Design review: a minibinder for the Dnt WIF domain

The target is the WIF domain of the Drosophila melanogaster tyrosine-protein kinase Dnt. Its site combines helix, strand and loop, with aromatic and aliphatic side chains among polar ones.

Target sequence: VFLNPVEVMRLLGVSAEVYYVREGHINNYALNFIVPVPANVKDISFTWQSLAGRGLPYSINVVSSDQEVLPRPAINVSHSGEIPTTIQTWSIALKCSGLKAAEVDVTVSLEVVLNRSLNNVTHLVFRRKKIC

Starting binder, 86 residues: GHHYSQLLYLLPNRRKMRRLLRRLRRRFPENARFIRRVLREVRRARSERELERVVRKYAYQVDALVAAAGFRGYLDPAEYPLRRAQ

Folding the sequences together gives this model.
């Protein structure tokens, strides 16, 4: 799971790929980084690919800290399934209600089986601060 | 909101900031123009207050590059700002 350079440029204004998980390595620095989402940016995206030769089981949950200001973040992939063996990008729509200006915390929780031989679930939390 | 930043942690140590920025420039040559700008503004800051303004201006961008680099030996951002905020 990573942010591709287009997404990093769109959110942060630098040219880089920011990985959260790569070849089984978890980037705790990136996970602890609360990424700002500027007012004019209406969605956020994530990119993933299973390199295990088969799909990896996952579940996703998305929470807005203020449903009045930022209601029902909408994800464009199933909340559960398998991470595909081809590279894919999915997104979460972050549509502010327009009722008032506020910074809203968006928490994206991903549970994934990174190594099926260990039969354990890895919990990843991606933190965003949406400017509404 | 909480933001953990390598540059904010290094305040007011200009030498360590420049070392980090030069390391990022070597790792990400495609960001060299941006990094040279940050180095210039750090050099031009005449006080700790001015330096802090520069650091806060670029903190998110530099943190994205630190995260992308995966450098070993950098402080765990989940721990150090809370321990230094006494």
């Amino acid at each position: 799971v990573f942010l591709n350079p287009v997404e990093v440029m769109r959110l942060l204004g630098v040219s880089a790929e920011v990985y959260y998980v790569r070849e089984g390595h978890i980037n705790n620095y990136a996970l602890n980084f609360i990424v700002p989402v500027p007012a004019n940016v209406k969605d956020i995206s994530f990119t993933w690919q299973s390199l295990a030769g088969r799909g990896l089981p996952y579940s996703i949950n998305v929470v807005s800290s203020d449903q009045e200001v930022l209601p029902r973040p909408a994800i464009n992939v199933s909340h559960s399934g398998e991470i595909p063996t081809t590279i894919q990008t999915w997104s979460i729509a972050l549509k502010c209600s327009g009722l008032k200006a506020a910074e809203v915390d968006v928490t994206v929780s991903l549970e994934v089986v990174l190594n099926r031989s260990l039969n354990n679930v890895t919990h990843l939390v991606f933190r965003r601060k949406k400017i509404c | 909101g909480h933001h953990y930043s390598q540059l904010l942690y290094l305040l007011p140590n200009r030498r360590k900031m420049r070392r980090l920025l030069r390391r990022l420039r070597r790792r990400f040559p495609e960001n060299a123009r941006f990094i040279r700008r940050v180095l210039r503004e750090v050099r031009r800051a005449r006080s700790e207050r001015e330096l802090e303004r520069v650091v806060r201006k670029y903190a998110y961008q530099v943190d994205a590059l630190v995260a992308a680099a995966g450098f070993r030996g950098y402080l765990d951002p989940a721990e150090y700002p809370l321990r230094r905020a006494q």

At the start, the binder's fourth helix lies against target Val14, Tyr29, Ala30, Phe33 and Pro36. Every structure and binding outcome here comes from computation rather than measurement. Each candidate makes substitutions in the parent, the best binder so far.

The first candidate changes asparagine 31 to aspartate, aspartate 63 to histidine and valine 66 to serine. Loop residue Asn31 hydrogen-bonds to the target's Ser15 backbone. On the fourth helix, Asp63 hydrogen-bonds to target Tyr29 and touches Phe33, while Val66 rests on Tyr29. Together they render the binder far less sticky in prediction. No reliable pose emerges, so disrupted hydrogen bonding is only a possible cause.

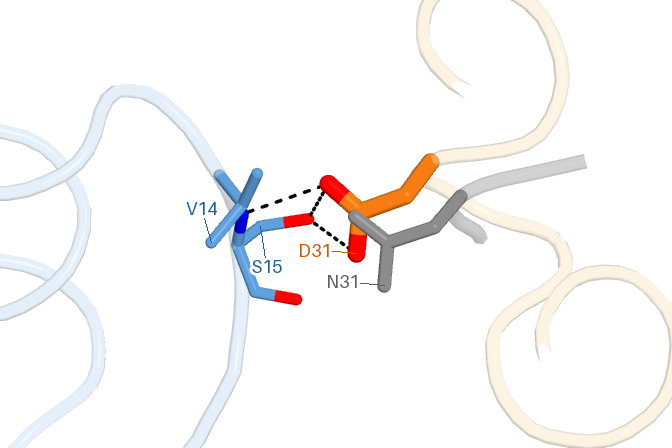
Asparagine 31 to aspartate beside target Val14 and Ser15, with the old side chain gray, the new one orange and target residues blue. Each close-up shows one of several predicted models, with close polar atoms joined by dashes; the discussion ignores those that don't recur across predictions.

Next come histidine 3 to tyrosine, glutamine 61 to methionine and alanine 67 to methionine. His3 touches target Phe33, Gln61 meets Val14, and Ala67 sits against Tyr29 and Ala30. We'd expect weaker binding than the parent's. Met67 keeps its backbone hydrogen bond to target Asn27 and also reaches Val18 and Phe33, while Tyr3 leaves Phe33. The contacts do not clearly explain the decline.

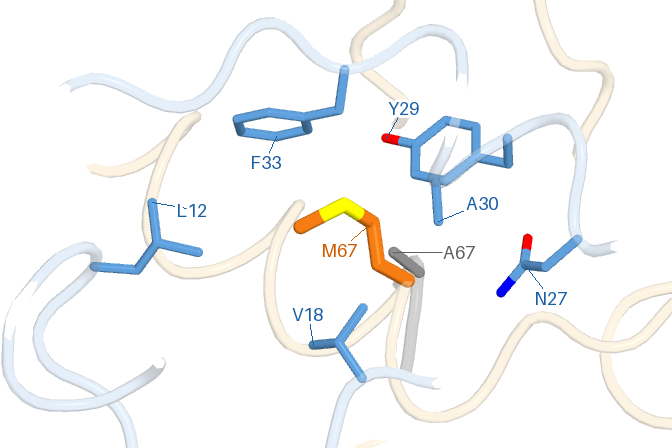
Alanine 67 to methionine among target Val18, Asn27, Tyr29, Ala30 and Phe33.

Glutamine 6 to serine accompanies arginine 33 to proline and serine 47 to threonine. Only Gln6, in the first helix, reaches the target, grazing Tyr29. With these substitutions, the complex is predicted to be about as stable as before, and the parent stays. Ser6 gains a hydrogen bond to target Tyr29 while binder Asp63 loses its own, possibly an even trade.

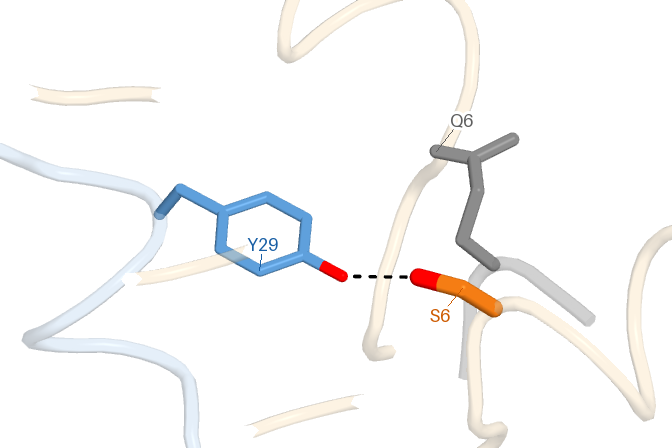
Glutamine 6 to serine beside target Tyr29.

Within the fourth helix, a candidate changes tyrosine 60 to arginine, aspartate 63 to glutamate, alanine 64 to serine and valine 66 to glycine. The old residues together cover target Tyr29, Phe33 and Pro36. Predicted affinity decreases. Arg60 retains target Pro36 but loses Phe33, and Gly66 hardly reaches Tyr29. Lost aromatic packing and a less stable helix may both contribute.

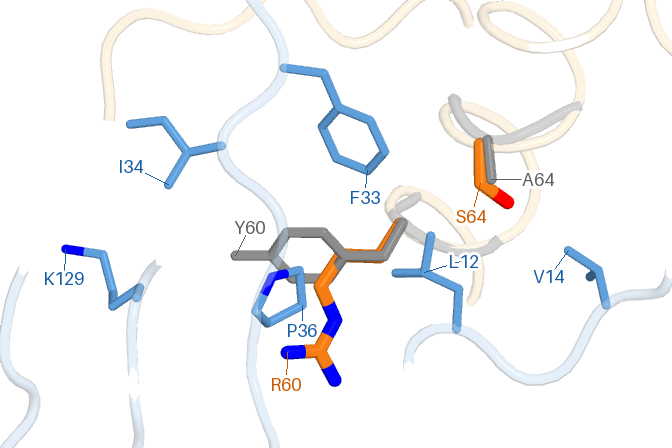
Alanine 64 to serine and tyrosine 60 to arginine near target Leu12, Phe33 and Pro36.

Another candidate combines lysine 16 to arginine, methionine 17 to leucine, phenylalanine 71 to alanine and tyrosine 80 to phenylalanine. These positions, in the second helix, fourth helix and tail loop, have no steady target contact. The set makes the modelled binder stickier, and it becomes the parent. The Phe80 backbone hydrogen-bonds to target Tyr29, and Ala71 brushes Asn27. Binder Ala67, Leu82 and Ala85 gain packing against target Phe33, Asn28 and Ile34, respectively, though the Asp63 hydrogen bond goes. Helix and tail may settle better, but no single substitution can be credited.

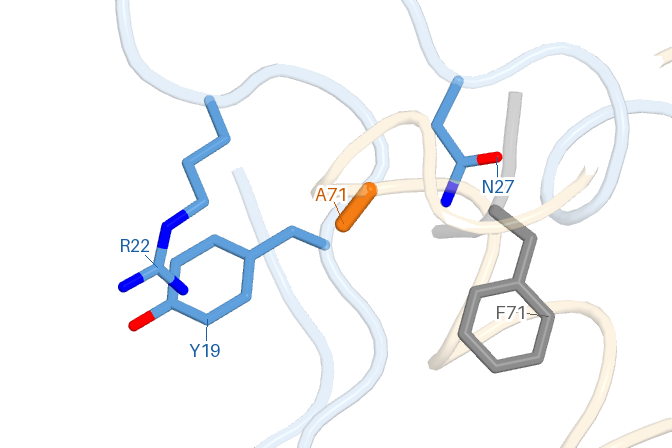
Phenylalanine 71 to alanine near target Tyr19, Arg22 and Asn27, with the old binder laid onto the new pose.

Phenylalanine 28 to tyrosine is paired with glycine 70 to isoleucine. Loop residue Phe28 skims target Ala16, and Gly70, in the fourth helix, skims Asn27 and Tyr29. Binding is expected to be weaker than the parent's. Ile70 rests on target Tyr29, but binder Ala64 and Ala67 lose target Phe33, and Ala64 also loses Leu12. The added bulk may shift the helix.

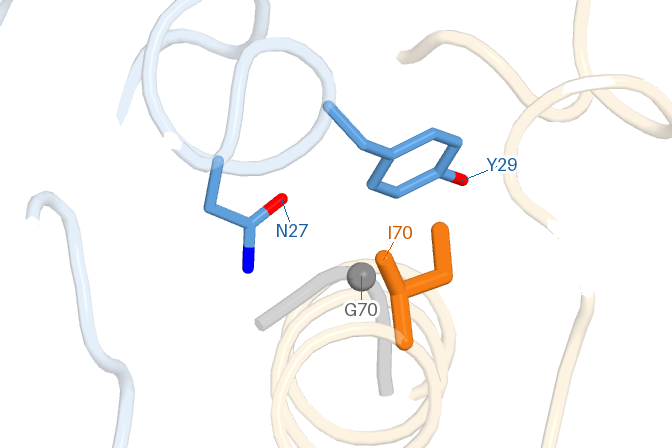
Glycine 70 to isoleucine beside target Asn27 and Tyr29.

Glycine 70 to leucine comes with leucine 82 to glutamine, which replaces a tail residue lying against target Asn28 and Tyr29. Given both, the modelled complex is about as stable as before, and the parent is kept. Leu70 meets target Tyr29, while Gln82 makes only glancing contacts. The same alanine contacts disappear as with isoleucine, so their loss alone cannot explain the previous result.

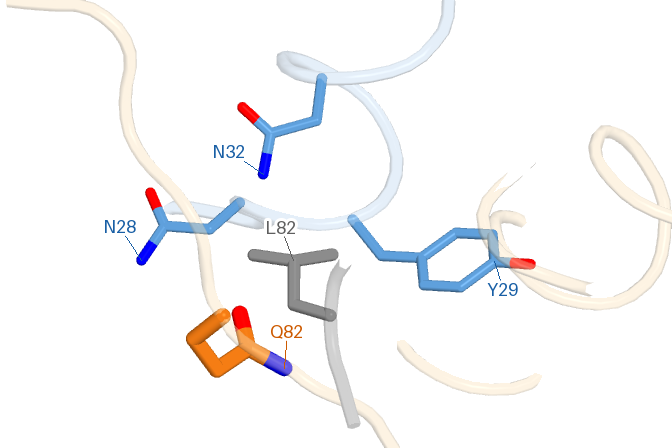
Leucine 82 to glutamine near target Asn28, Tyr29 and Asn32.

In the loops, a candidate changes glutamate 30 to histidine, leucine 82 to glycine and arginine 83 to leucine. Besides the packing of Leu82, Glu30 lightly touches target Ser15, and Arg83 grazes target Asn32. Computed affinity decreases. The pose shifts, with Leu83 meeting target Tyr29 as binder Leu75 leaves it and Gly82 scarcely reaches it. Glycine may leave the tail too flexible.

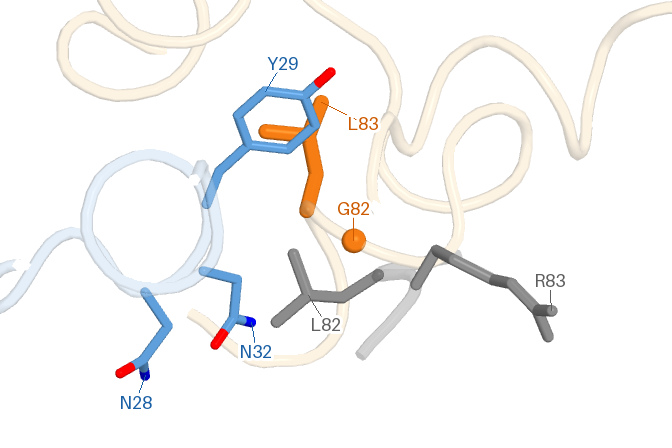
Leucine 82 to glycine and arginine 83 to leucine near target Asn28, Tyr29 and Asn32.

Glycine 70 to isoleucine now joins alanine 71 to phenylalanine and arginine 72 to lysine. Gly70 and Ala71 brush target Asn27, and Arg72 lies near the like-charged target Arg22. These render the binder less sticky in the model. Ile70 meets target Tyr29 and Phe71 covers Tyr19 and Arg22, while Lys72 has no steady partner. Binder Ala64 and Ala67 again lose target Phe33, suggesting that the new packing comes with a shifted helix.

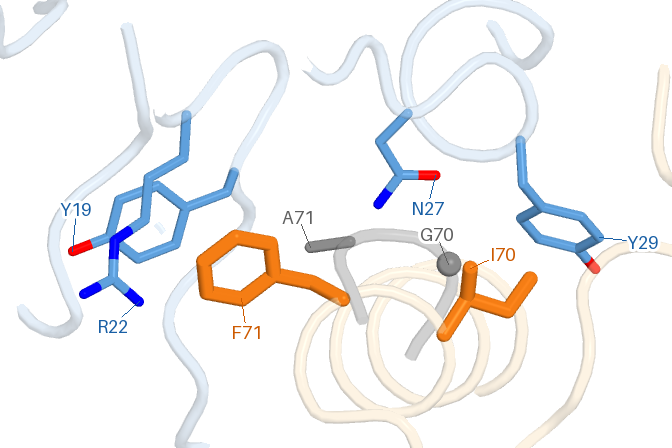
Alanine 71 to phenylalanine and glycine 70 to isoleucine near target Tyr19, Arg22, Asn27 and Tyr29.

A related candidate pairs glycine 70 to isoleucine with alanine 71 to glutamate, at the same positions beside target Asn27. We'd expect binding probably to be weaker than the parent's. Glu71 forms a salt bridge with target Arg22, yet the same alanine contacts are lost. Isoleucine 70, whose branching suits a helix less well than leucine's, is a shared suspect, though it is never tested alone.

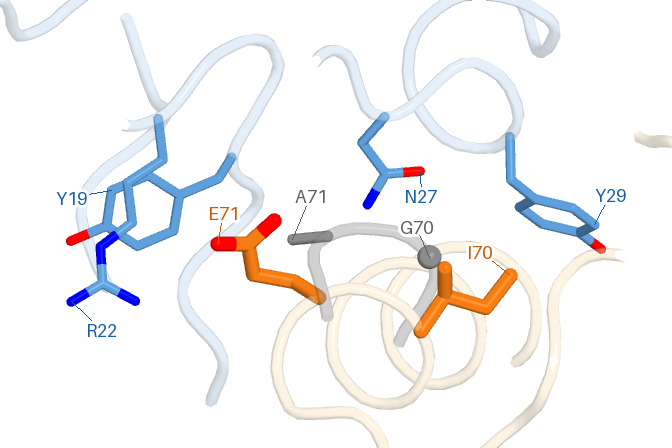
Alanine 71 to glutamate and glycine 70 to isoleucine near target Tyr19, Arg22, Asn27 and Tyr29.

Next are tyrosine 4 to phenylalanine, leucine 7 to phenylalanine and alanine 59 to glutamate. Tyr4, in the opening loop, rests on target Asn32, while the two helical positions have no steady target contact. Assuming the binder acquires all three, the complex is predicted to be more stable, and this becomes the parent. None of the new residues holds a target contact. Binder Gln6 gains packing on target Tyr29 and Ala85 loses Ile34, which leaves the gain unexplained.

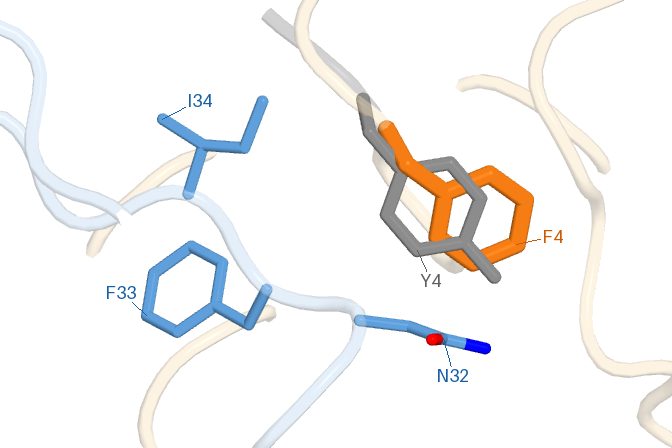
Tyrosine 4 to phenylalanine near target Asn32, Phe33 and Ile34.

Phenylalanine 4 to glutamine is combined with valine 66 to threonine, alanine 67 to phenylalanine and phenylalanine 80 to isoleucine. Phe4 has no steady target contact, Val66 grazes target Tyr29, and the Phe80 backbone bonds to that tyrosine. Ala67 sits against target Ala30 and Phe33 and bonds to Asn27. Predicted affinity falls sharply. Phe67 touches target Tyr29 and Phe33, but both backbone hydrogen bonds vanish. The ring may be too large for this close approach.

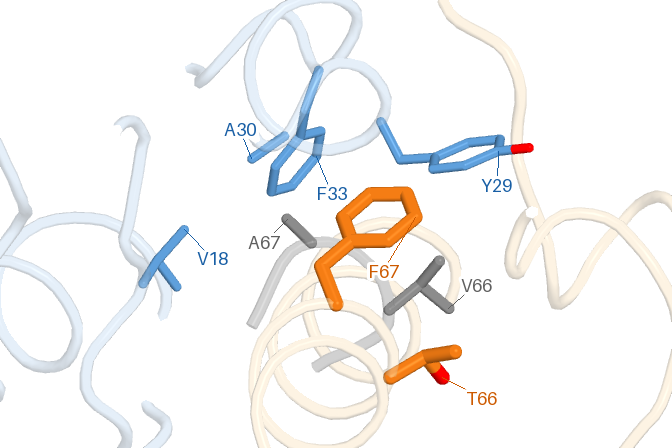
Alanine 67 to phenylalanine and valine 66 to threonine near target Val18, Tyr29, Ala30 and Phe33.

Another candidate changes histidine 3 to tryptophan, asparagine 31 to tyrosine and aspartate 63 to valine. His3 skims target Ile34, Asn31 bonds to target Ser15, and Asp63 leans on target Phe33. The set leaves the modelled binder far less sticky, with no dependable pose. The first candidate also alters positions 31 and 63, which suggests that at least one is important.

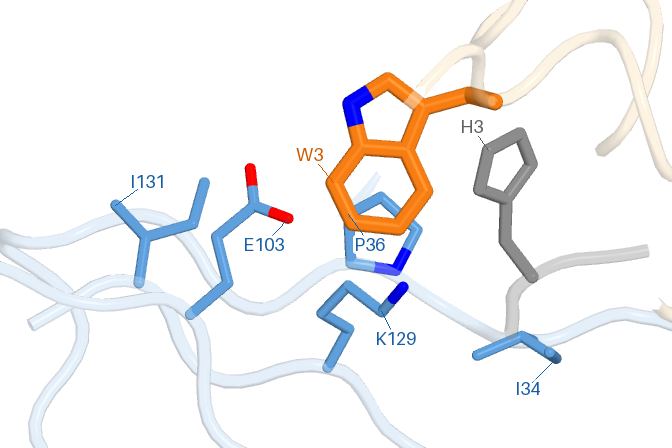
Histidine 3 to tryptophan near target Ile34, Pro36, Glu103 and Lys129, with the old binder laid onto the new pose.

Phenylalanine 34 to leucine is paired with arginine 72 to aspartate. Phe34, in the third helix, grazes target Val14, and Arg72 still lies near target Arg22. We'd expect stronger binding than the parent's, and both substitutions are kept. Leu34 touches target Val14 just as lightly, while Asp72 forms a salt bridge with Arg22. Turning repulsion into attraction is the likely reason, although Leu34 may contribute.

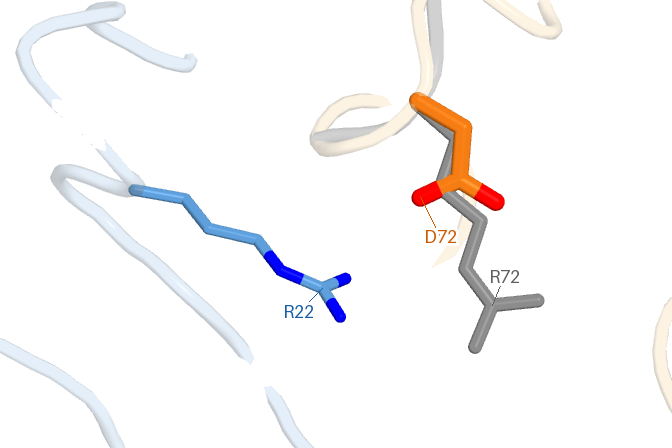
Arginine 72 to aspartate beside target Arg22.

This candidate is the best overall, with predicted binding far better than the start's. It carries forward Phe4, Phe7, Arg16, Leu17, Leu34, Glu59, Ala71, Asp72 and Phe80.

Final binder: GHHFSQFLYLLPNRRRLRRLLRRLRRRFPENARLIRRVLREVRRARSERELERVVRKYEYQVDALVAAAGADGYLDPAEFPLRRAQ

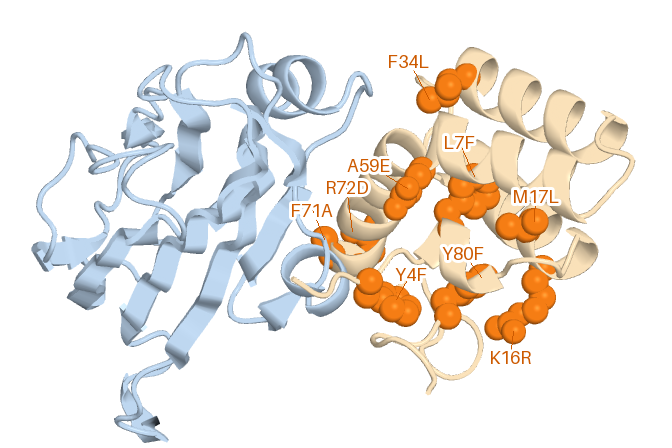
The final complex, with the target pale blue, the binder pale orange and side chains that differ from the start as orange spheres.

The predictions favor a fourth helix seated close against the target's hydrophobic patch. That means an aromatic Tyr60 over target Phe33 and Pro36, small Ala64 and Ala67 against target Leu12, Ala30 and Phe33, and Gln61 and Leu65 on target Val14. They favor keeping Asn31 to hydrogen-bond with target Ser15, Asp63 beside target Phe33, and an acidic residue at position 72 facing target Arg22. In the binder's tail, Leu75 and Leu82 supply nonpolar packing on target Tyr29, and Phe80 adds a backbone hydrogen bond.

They disfavor replacing Asn31 and Asp63 together, bulk at position 67, isoleucine at 70 and glycine at 66 or 82, though each warning rests on combined substitutions. Extra contacts around positions 70 and 71 bring no predicted gain when the binder's alanines lose their hold on target Phe33.